Student: The target is a GNAT superfamily N-acetyltransferase from Chitinivorax: MYHIESLRPDHTALAADFYRQIGYRHMLTGDERLIGAWSDNRLVGCVRLCQEQGESVLRGMQILPAYQRQGLGTRLLLALTQAVGDQPCYCVPYHHLHGFYHQAGFRVLPLDQAPGFLSERVLRYRHDGLPVDLMARLPSYTD

The starting design is a 63-residue minibinder: MKYDPKDPEDRRLKRVVLRLVLRKMRNPDDEKIIRLLLKKFFDFVDGKGSKEDVWDFIDFILD

Co-folded model of the target and the binder:
């Protein structure tokens, strides 16, 4: 049985080990919120809610291969949107993941409407050959 | 510098590359990413590129 839960500060080493196992070179910064997917007491998925230049940025959405295609990614994503609340949140996903993020309210954001550091990141990734876009989940005030 | 099998960090980079390729081979949408990753890694092995270029690309594809 799986559960979704923010990682406590004393579990930071588990998250670091999880991401190192995936292949991440860099250490976690320590000031992001980590939300984990747990199978019993095993961390099998994780996502980072990062604060970058005053903006909330979703990074590092990862599920261990054996646990994929079971809805855990959607549950992590929804838990992250609850943690963000009414503030804007950005991500830079691959094109084939647009539908996944769209279900949580993310929409493609034109680069000329985005914070400059994120537009520059998208252009840098595209220059290196990655098929990515900028997506944003913006507060709703349509009323 | 090119790949040195006596360097533990170069061996880790190889393991990370292989693990990522195996993981991504399951999804046909990742074929271009796999080809680019392998090209960068073998450029490093052949002395035509740097391991920093390989790590930078890994960081991009995992970000």
């Amino acid at each position: 049985m799986y559960h979704i839960e923010s990682l406590r500060p004393d579990h930071t080493a588990l998250a670091a080990d999880f991401y190192r196992q995936i292949g991440y070179r860099h250490m976690l910064t320590g000031d992001e919120r980590l939300i984990g997917a747990w199978s019993d007491n095993r961390l099998v998925g994780c996502v980072r809610l990062c604060q970058e230049q005053g903006e909330s940025v979703l990074r590092g959405m990862q599920i261990l291969p054996a646990y994929q295609r079971q809805g855990l990614g959607t549950r992590l994503l929804l838990a992250l949107t609850q943690a963000v609340g009414d503030q804007p949140c950005y991500c830079v996903p691959y094109h084939h993941l647009h539908g996944f993020y769209h279900q949580a309210g993310f929409r493609v954001l034109p680069l000329d409407q985005a914070p400059g550091f994120l537009s520059e990141r998208v252009l840098r990734y595209r220059h290196d050959g990655l098929p990515v876009d900028l997506m944003a989940r913006l507060p709703s005030y349509t009323d | 510098m090119k790949y040195d099998p006596k360097d533990p960090e170069d061996r880790r980079l190889k393991r990370v590359v292989l693990r990522l390729v195996l993981r991504k081979m399951r999804n046909p949408d990742d074929e271009k990413i796999i080809r680019l990753l392998l090209k960068k890694f073998f450029d490093f092995v052949d002395g035509k590129g740097s391991k920093e270029d390989v790590w930078d690309f890994i960081d991009f594809i995992l970000d």

How does it sit?

Tutor: All structures and binding effects here are computed estimates, untested by experiment. The binder leans mainly on its third helix and tail. Its Glu52, Asp56 and Asp59 form salt bridges with target Arg25, its Leu62 rests against target Ile22, Gly23 and Tyr24, and its terminal Asp63 pairs with target Arg59.

Student: What does the first step, L20A+E52D+F57Q, do?

Tutor: It underperforms the start in silico, with no reliable pose. Binder Leu20 only grazed the target, but Glu52 paired with target Arg25 and Phe57 covered target Leu130. A shorter acid or a polar amide may serve those partners poorly.

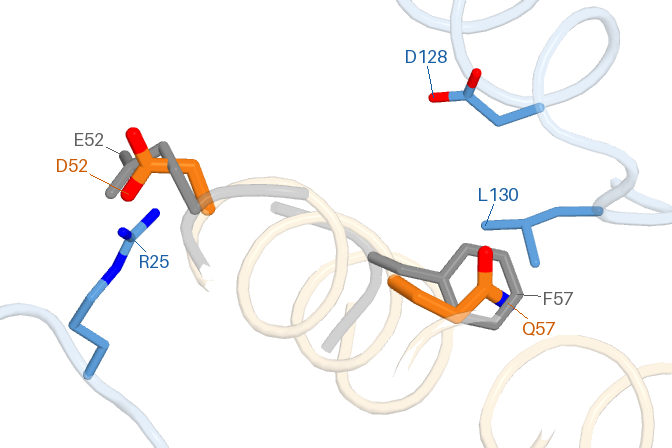
F57Q and E52D overlaid on the earlier pose, with old side chains gray, new ones orange, and target Arg25, Asp128 and Leu130 blue. Dashes in these pictures mark polar contacts in a single prediction; the discussion ignores those that don't recur across predictions.

Student: And D29G+D59N+F60K?

Tutor: This is expected to be a far stronger binder and becomes the best design so far. Binder Lys60 keeps phenylalanine's packing against target Tyr125 and adds a salt bridge to Asp128, despite the target's nearby Arg124. Binder Asn59 trades a salt bridge with target Arg25 for a hydrogen bond to its backbone, while Gly29 gives up target His96. No replacement can be credited alone.

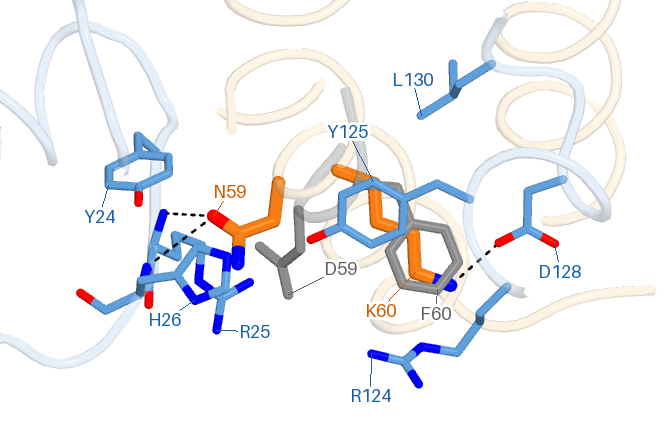
F60K and D59N with target Arg25, His26, Arg124, Tyr125 and Asp128.

Student: Building on that, D46N+I58L+N59E?

Tutor: The model finds it less likely to bind. Binder position 58 loses target Gly23, and 59 loses target Arg25 and His26; 46 stays out of contact. A nearby arginine evidently doesn't guarantee glutamate a salt bridge.

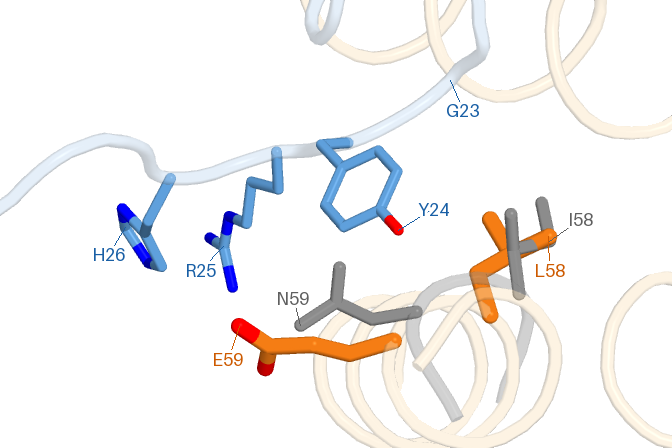
N59E and I58L beside target Gly23 through His26.

Student: What about I33R+I61D+L62Y?

Tutor: It underperforms badly in silico and cannot be placed with confidence. Binder Ile33 touched target Leu130, the Ile61 backbone bonded to target Tyr94, and Leu62 fitted against target Ile22 through Tyr24. Charge or extra bulk at these hydrophobic positions probably disrupts the fit.

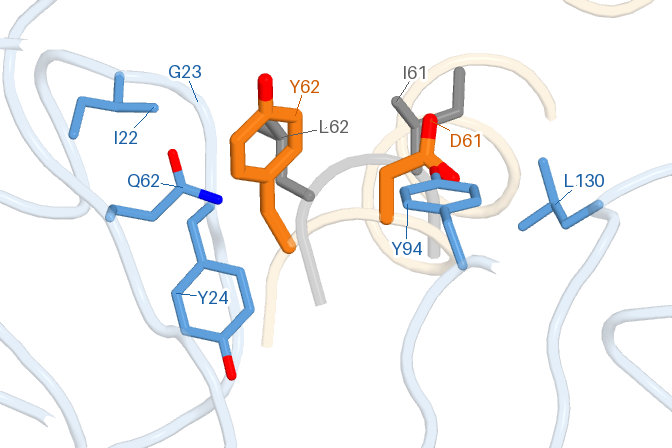
L62Y and I61D overlaid on the earlier pose, near target Ile22, Tyr24 and Tyr94.

Student: V16P+R23V+K60N+D63S?

Tutor: Binding is far less likely, by the model, and the pose is uncertain. The binder gives up the charges that paired with target Asp128 and Arg59, and proline may also distort its first helix.

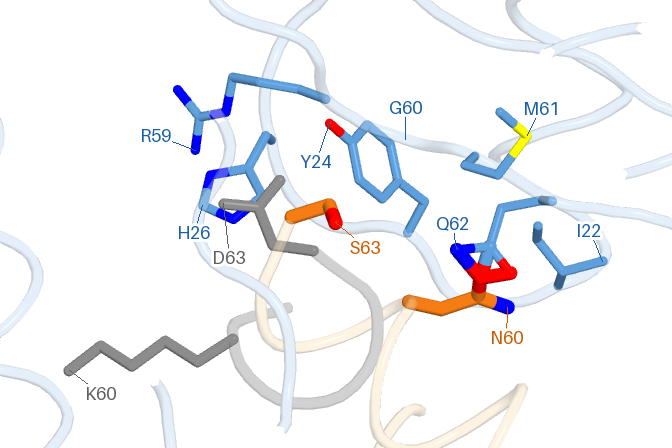
D63S and K60N with target Tyr24, His26 and Arg59.

Student: How does I33L+N59Y+L62I fare?

Tutor: It performs about the same in silico and isn't kept. The pose changes: binder residue 33 moves from target Leu130 to Arg25, residue 59 toward target Tyr94, and residue 62 onto target Tyr125, Asp128 and Leu130. The tie therefore says little about these side chains in the earlier arrangement.

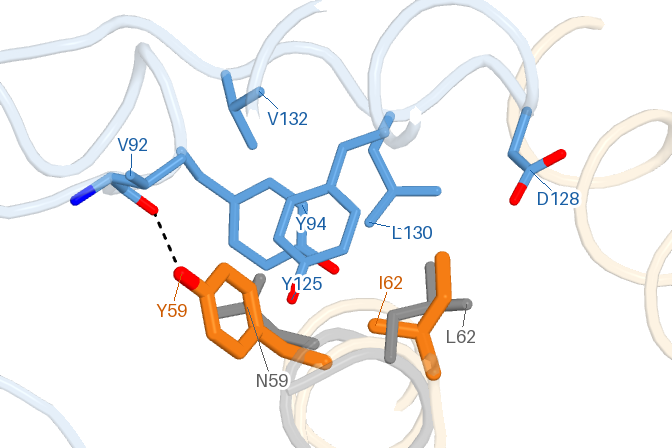
N59Y and L62I, with the old binder overlaid on the new pose, near target Val92, Tyr94, Tyr125 and Leu130.

Student: D30Y+I33V?

Tutor: It outperforms the best design so far in silico and takes its place. Binder Asp30, in a loop, had no lasting contact; tyrosine lies against target Tyr94 and His96 and hydrogen-bonds to the latter. Binder Val33 keeps target Leu130. The new ring plausibly helps, though it isn't tested alone.

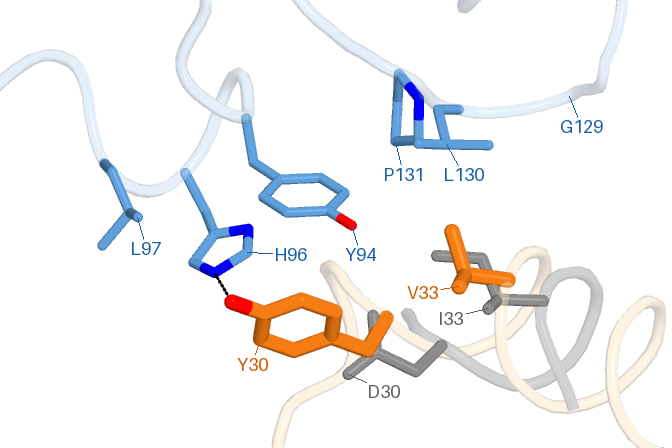
I33V and D30Y with target Tyr94, His96 and Leu130.

Student: From there, K32Q+I34V+W55E?

Tutor: It is about as likely to bind, by the model, and isn't adopted. Binder Gln32 gains a hydrogen bond to the backbone of target Gly129, while Glu55 keeps tryptophan's contact with target Arg25 but loses Gly23. Binder position 34 remains off the interface.

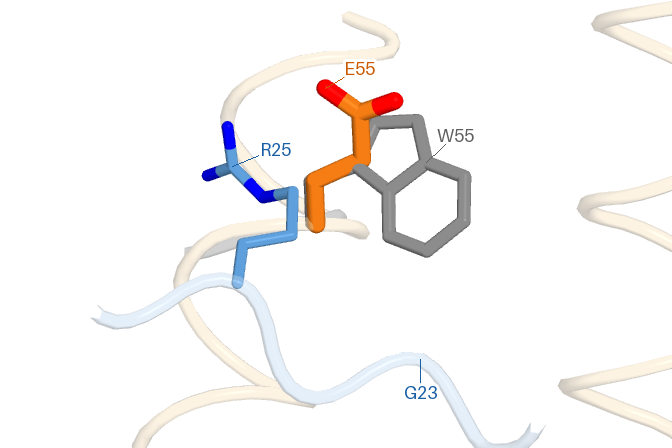
W55E beside target Gly23 and Arg25.

Student: What happens with Y30N+K60F+I61W?

Tutor: A much weaker binder is expected, and no dependable pose emerges. The binder loses both the ring against target Tyr94 and His96 and the charge facing target Asp128. Tryptophan may also be too large for position 61.

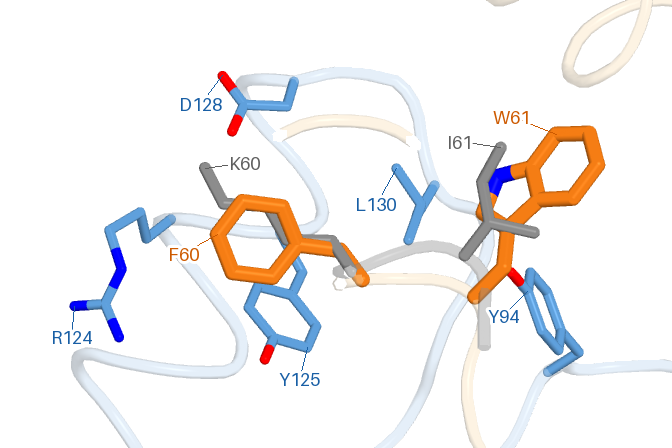
K60F and I61W overlaid on the earlier pose, near target Tyr94, Tyr125 and Asp128.

Student: And R23H+K60R+L62I?

Tutor: In silico, it underperforms by a wide margin. Yet binder His23 still meets target Pro65, Arg60 still pairs with target Asp128, and Ile62 keeps leucine's partners. Some contacts with target His26 disappear elsewhere, but the contacts don't readily explain so large a drop.

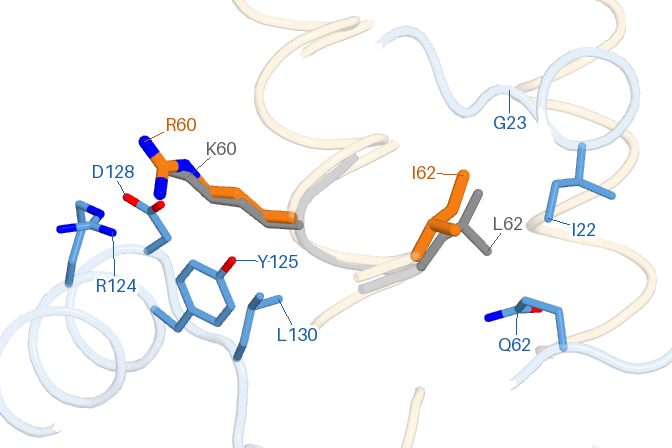
L62I and K60R with target Ile22, Gln62, Tyr125 and Asp128.

Student: R19K+Y30F+L62V+D63Q?

Tutor: By the model, it is far less likely to bind, with no trustworthy placement. Binder Asp63 paired with target Arg59 and hydrogen-bonded to target Tyr24 and Tyr125; neutral glutamine cannot keep that salt bridge. The binder's shorter side chains at 19 and 62 and missing hydroxyl at 30 could contribute too.

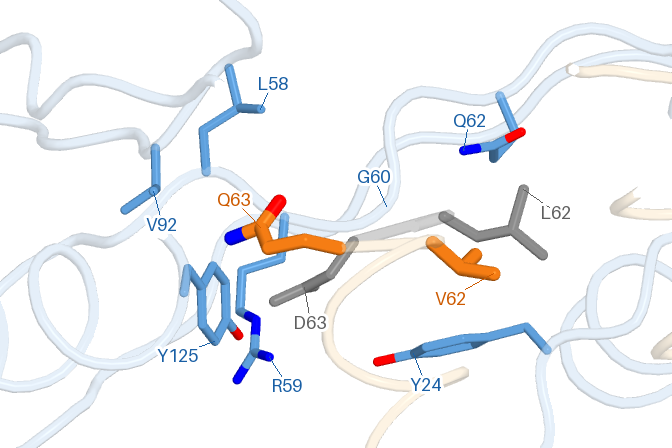
D63Q and L62V with target Tyr24, Arg59, Gln62 and Tyr125.

Student: How about V16S+Y30W+N59Q?

Tutor: This is expected to be a far weaker binder. Its Trp30 keeps the aromatic packing but loses the hydrogen bond to target His96. Its longer Gln59 still bonds to the target backbone but no longer to the His26 side chain, and its Ser16 loses a faint contact. Precise polar geometry may matter here.

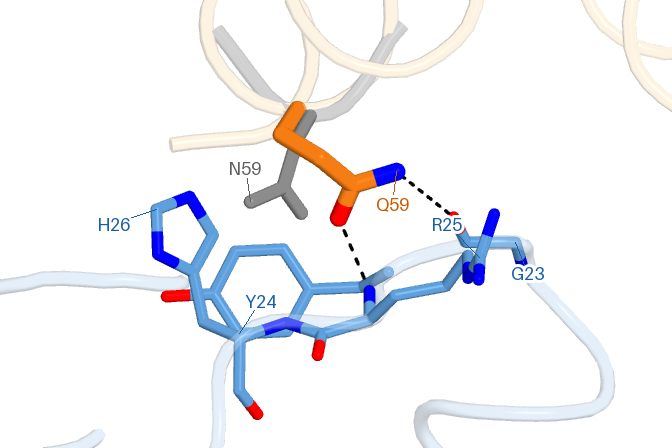
N59Q beside target Gly23 through His26.

Student: L36R+F57K+D63A?

Tutor: It underperforms heavily in silico, leaving the pose unresolved. Binder Leu36 and Phe57 covered the target's Asp128 to Leu130 stretch, and both become charged. Alanine also removes the side chain that paired with target Arg59, so several causes are plausible.

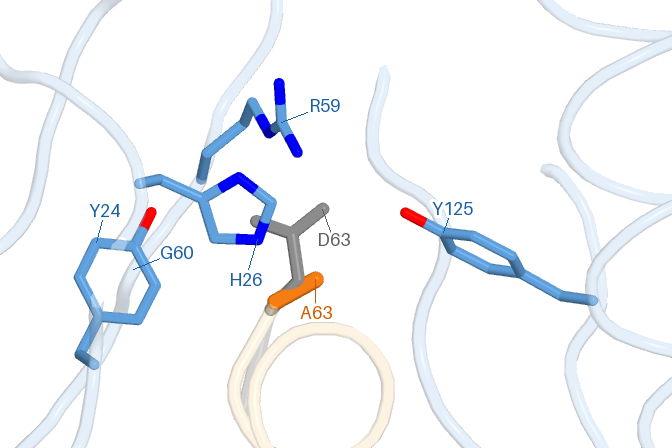
D63A with target Tyr24, His26, Arg59 and Tyr125.

Student: What does R12M+R23A+V33I+E52L give?

Tutor: A weaker binder is expected. Its Ile33 reaches target Tyr94 and Pro131 as well as Leu130, and its Ala23 retains target Pro65. However, its Met12 cannot keep arginine's hydrogen bond to the backbone of target Arg20, and its Leu52 leaves target Arg25. The polar losses may outweigh the added packing.

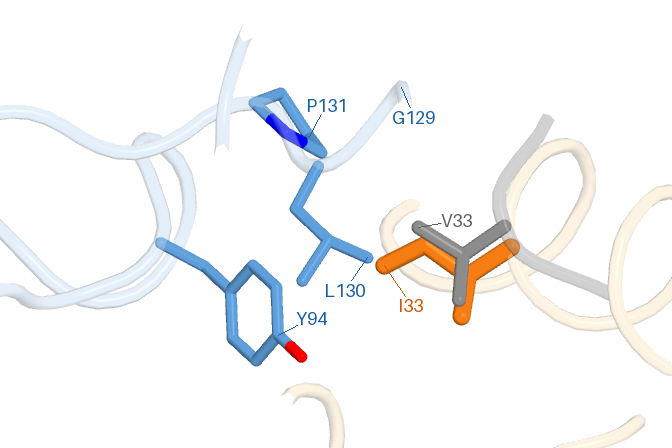
V33I with target Tyr94, Leu130 and Pro131.

Student: K32Q+W55E, without I34V?

Tutor: In silico it is roughly level with the best design so far, which stays. Binder Glu55 forms a salt bridge with target Arg25 but lacks tryptophan's contact with target Gly23, perhaps an even trade. Binder Gln32, like the lysine, only brushes target Gly129.

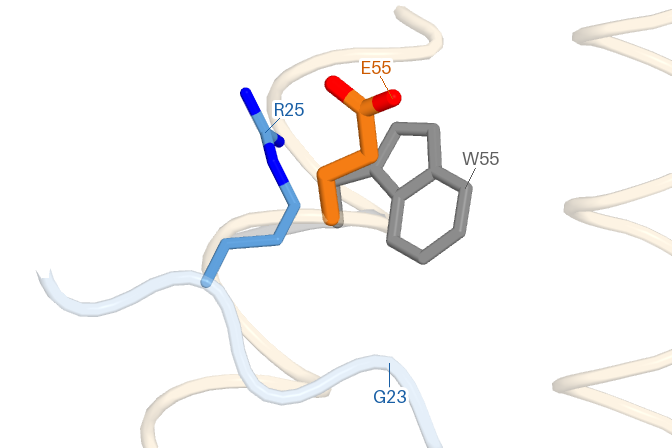
W55E with target Gly23 and Arg25.

Student: And N27Q+L62K?

Tutor: The model makes it much less likely to bind. Binder Lys62 hydrogen-bonds to the backbone of target Ile22 instead of packing against that residue, and Gln27 loses a light touch on target His96. Putting a charge in leucine's place is a likely cost, though not an isolated one.

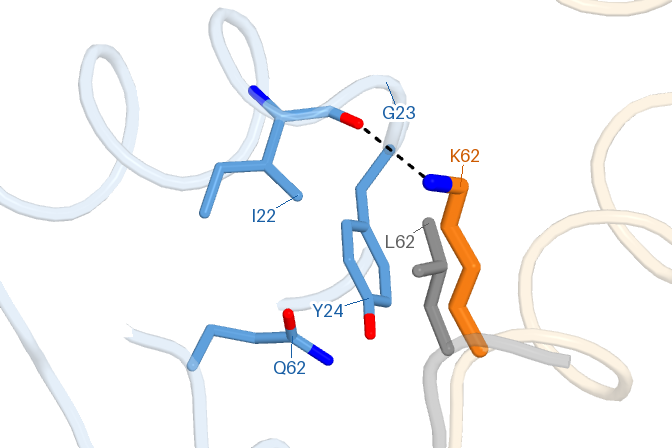
L62K among target Ile22, Gly23, Tyr24 and Gln62.

Student: What about K32Q+K40R+F57L?

Tutor: It is more likely to bind, by the model, and is carried forward. Binder Arg40, on the second helix, forms a salt bridge with target Asp128 that lysine didn't. Binder Leu57 leaves that aspartate but keeps target Leu130, and Gln32 bonds to the backbone of target Gly129. Since K32Q appeared in level steps earlier, the other replacements seem likelier contributors.

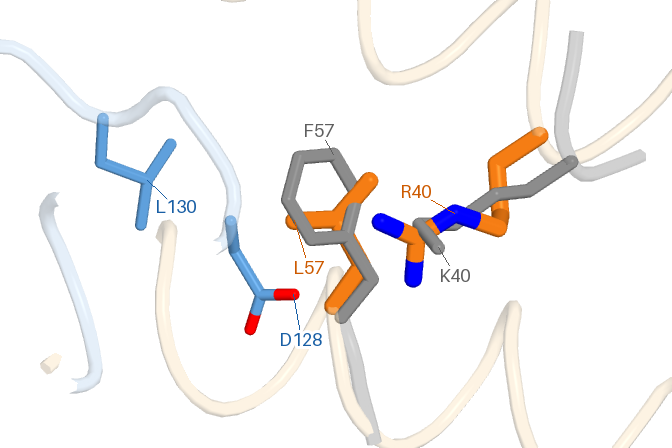
F57L and K40R with target Asp128 and Leu130.

Student: On that design, K24L+N27D+L36V+D46E?

Tutor: It outperforms the best design so far in silico and is kept. Binder position 27 switches its hydrogen bond from target Arg69 to His96, while neighboring binder Arg26 engages target Pro65. The binder's smaller Val36 keeps target Gly129 but loses Leu130, and its positions 24 and 46 make no lasting contact. A better-seated loop may explain the gain.

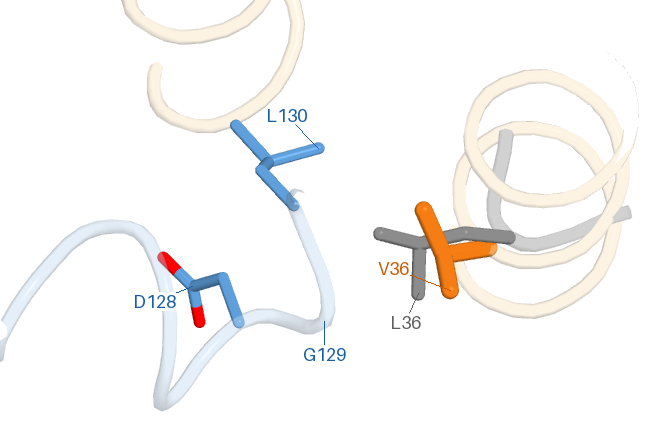
L36V beside target Asp128, Gly129 and Leu130.

Student: Which design is best overall?

Tutor: That one, which is expected to be a far stronger binder than the start and has a confidently predicted interface: MKYDPKDPEDRRLKRVVLRLVLRLMRDPGYEQVIRVLLKRFFDFVEGKGSKEDVWDLINKILD

It carries K24L+N27D+D29G+D30Y+K32Q+I33V+L36V+K40R+D46E+F57L+D59N+F60K.

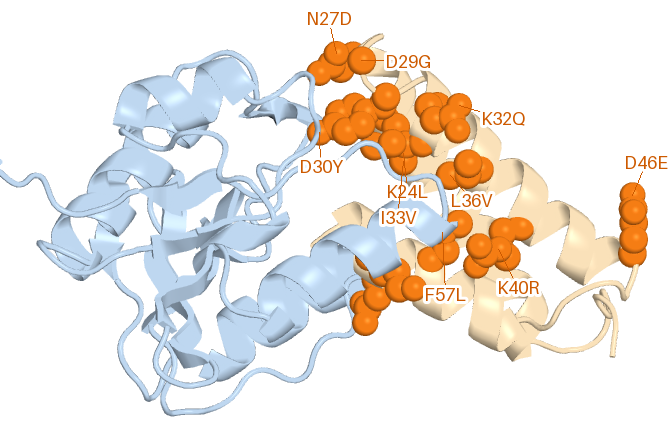
The final complex, with the target pale blue, the binder pale orange and side chains changed from the start as orange spheres.

Student: So what does this target want from a binder?

Tutor: The predictions favor an interface centered on binder positions 59 to 63. That means a short amide at 59 for the backbone of target Arg25 and His26, lysine at 60 for target Tyr125 and Asp128, isoleucine at 61 by target Leu130, leucine at 62 against target Ile22 through Tyr24, and aspartate at 63 for target Arg59 and nearby tyrosines.

Around that center, they favor binder Asp27 and Tyr30 facing target His96, aliphatic side chains at 33, 36 and 57 along target Gly129 to Pro131, and Arg40 beside target Asp128. Binder position 55 appears to accept tryptophan or glutamate.

They disfavor removing the acid at 63 or putting charge or large rings at 61 and 62, and even conservative swaps at 59, 60 and 62 look risky. Because replacements always came in groups, each of these preferences remains an inference.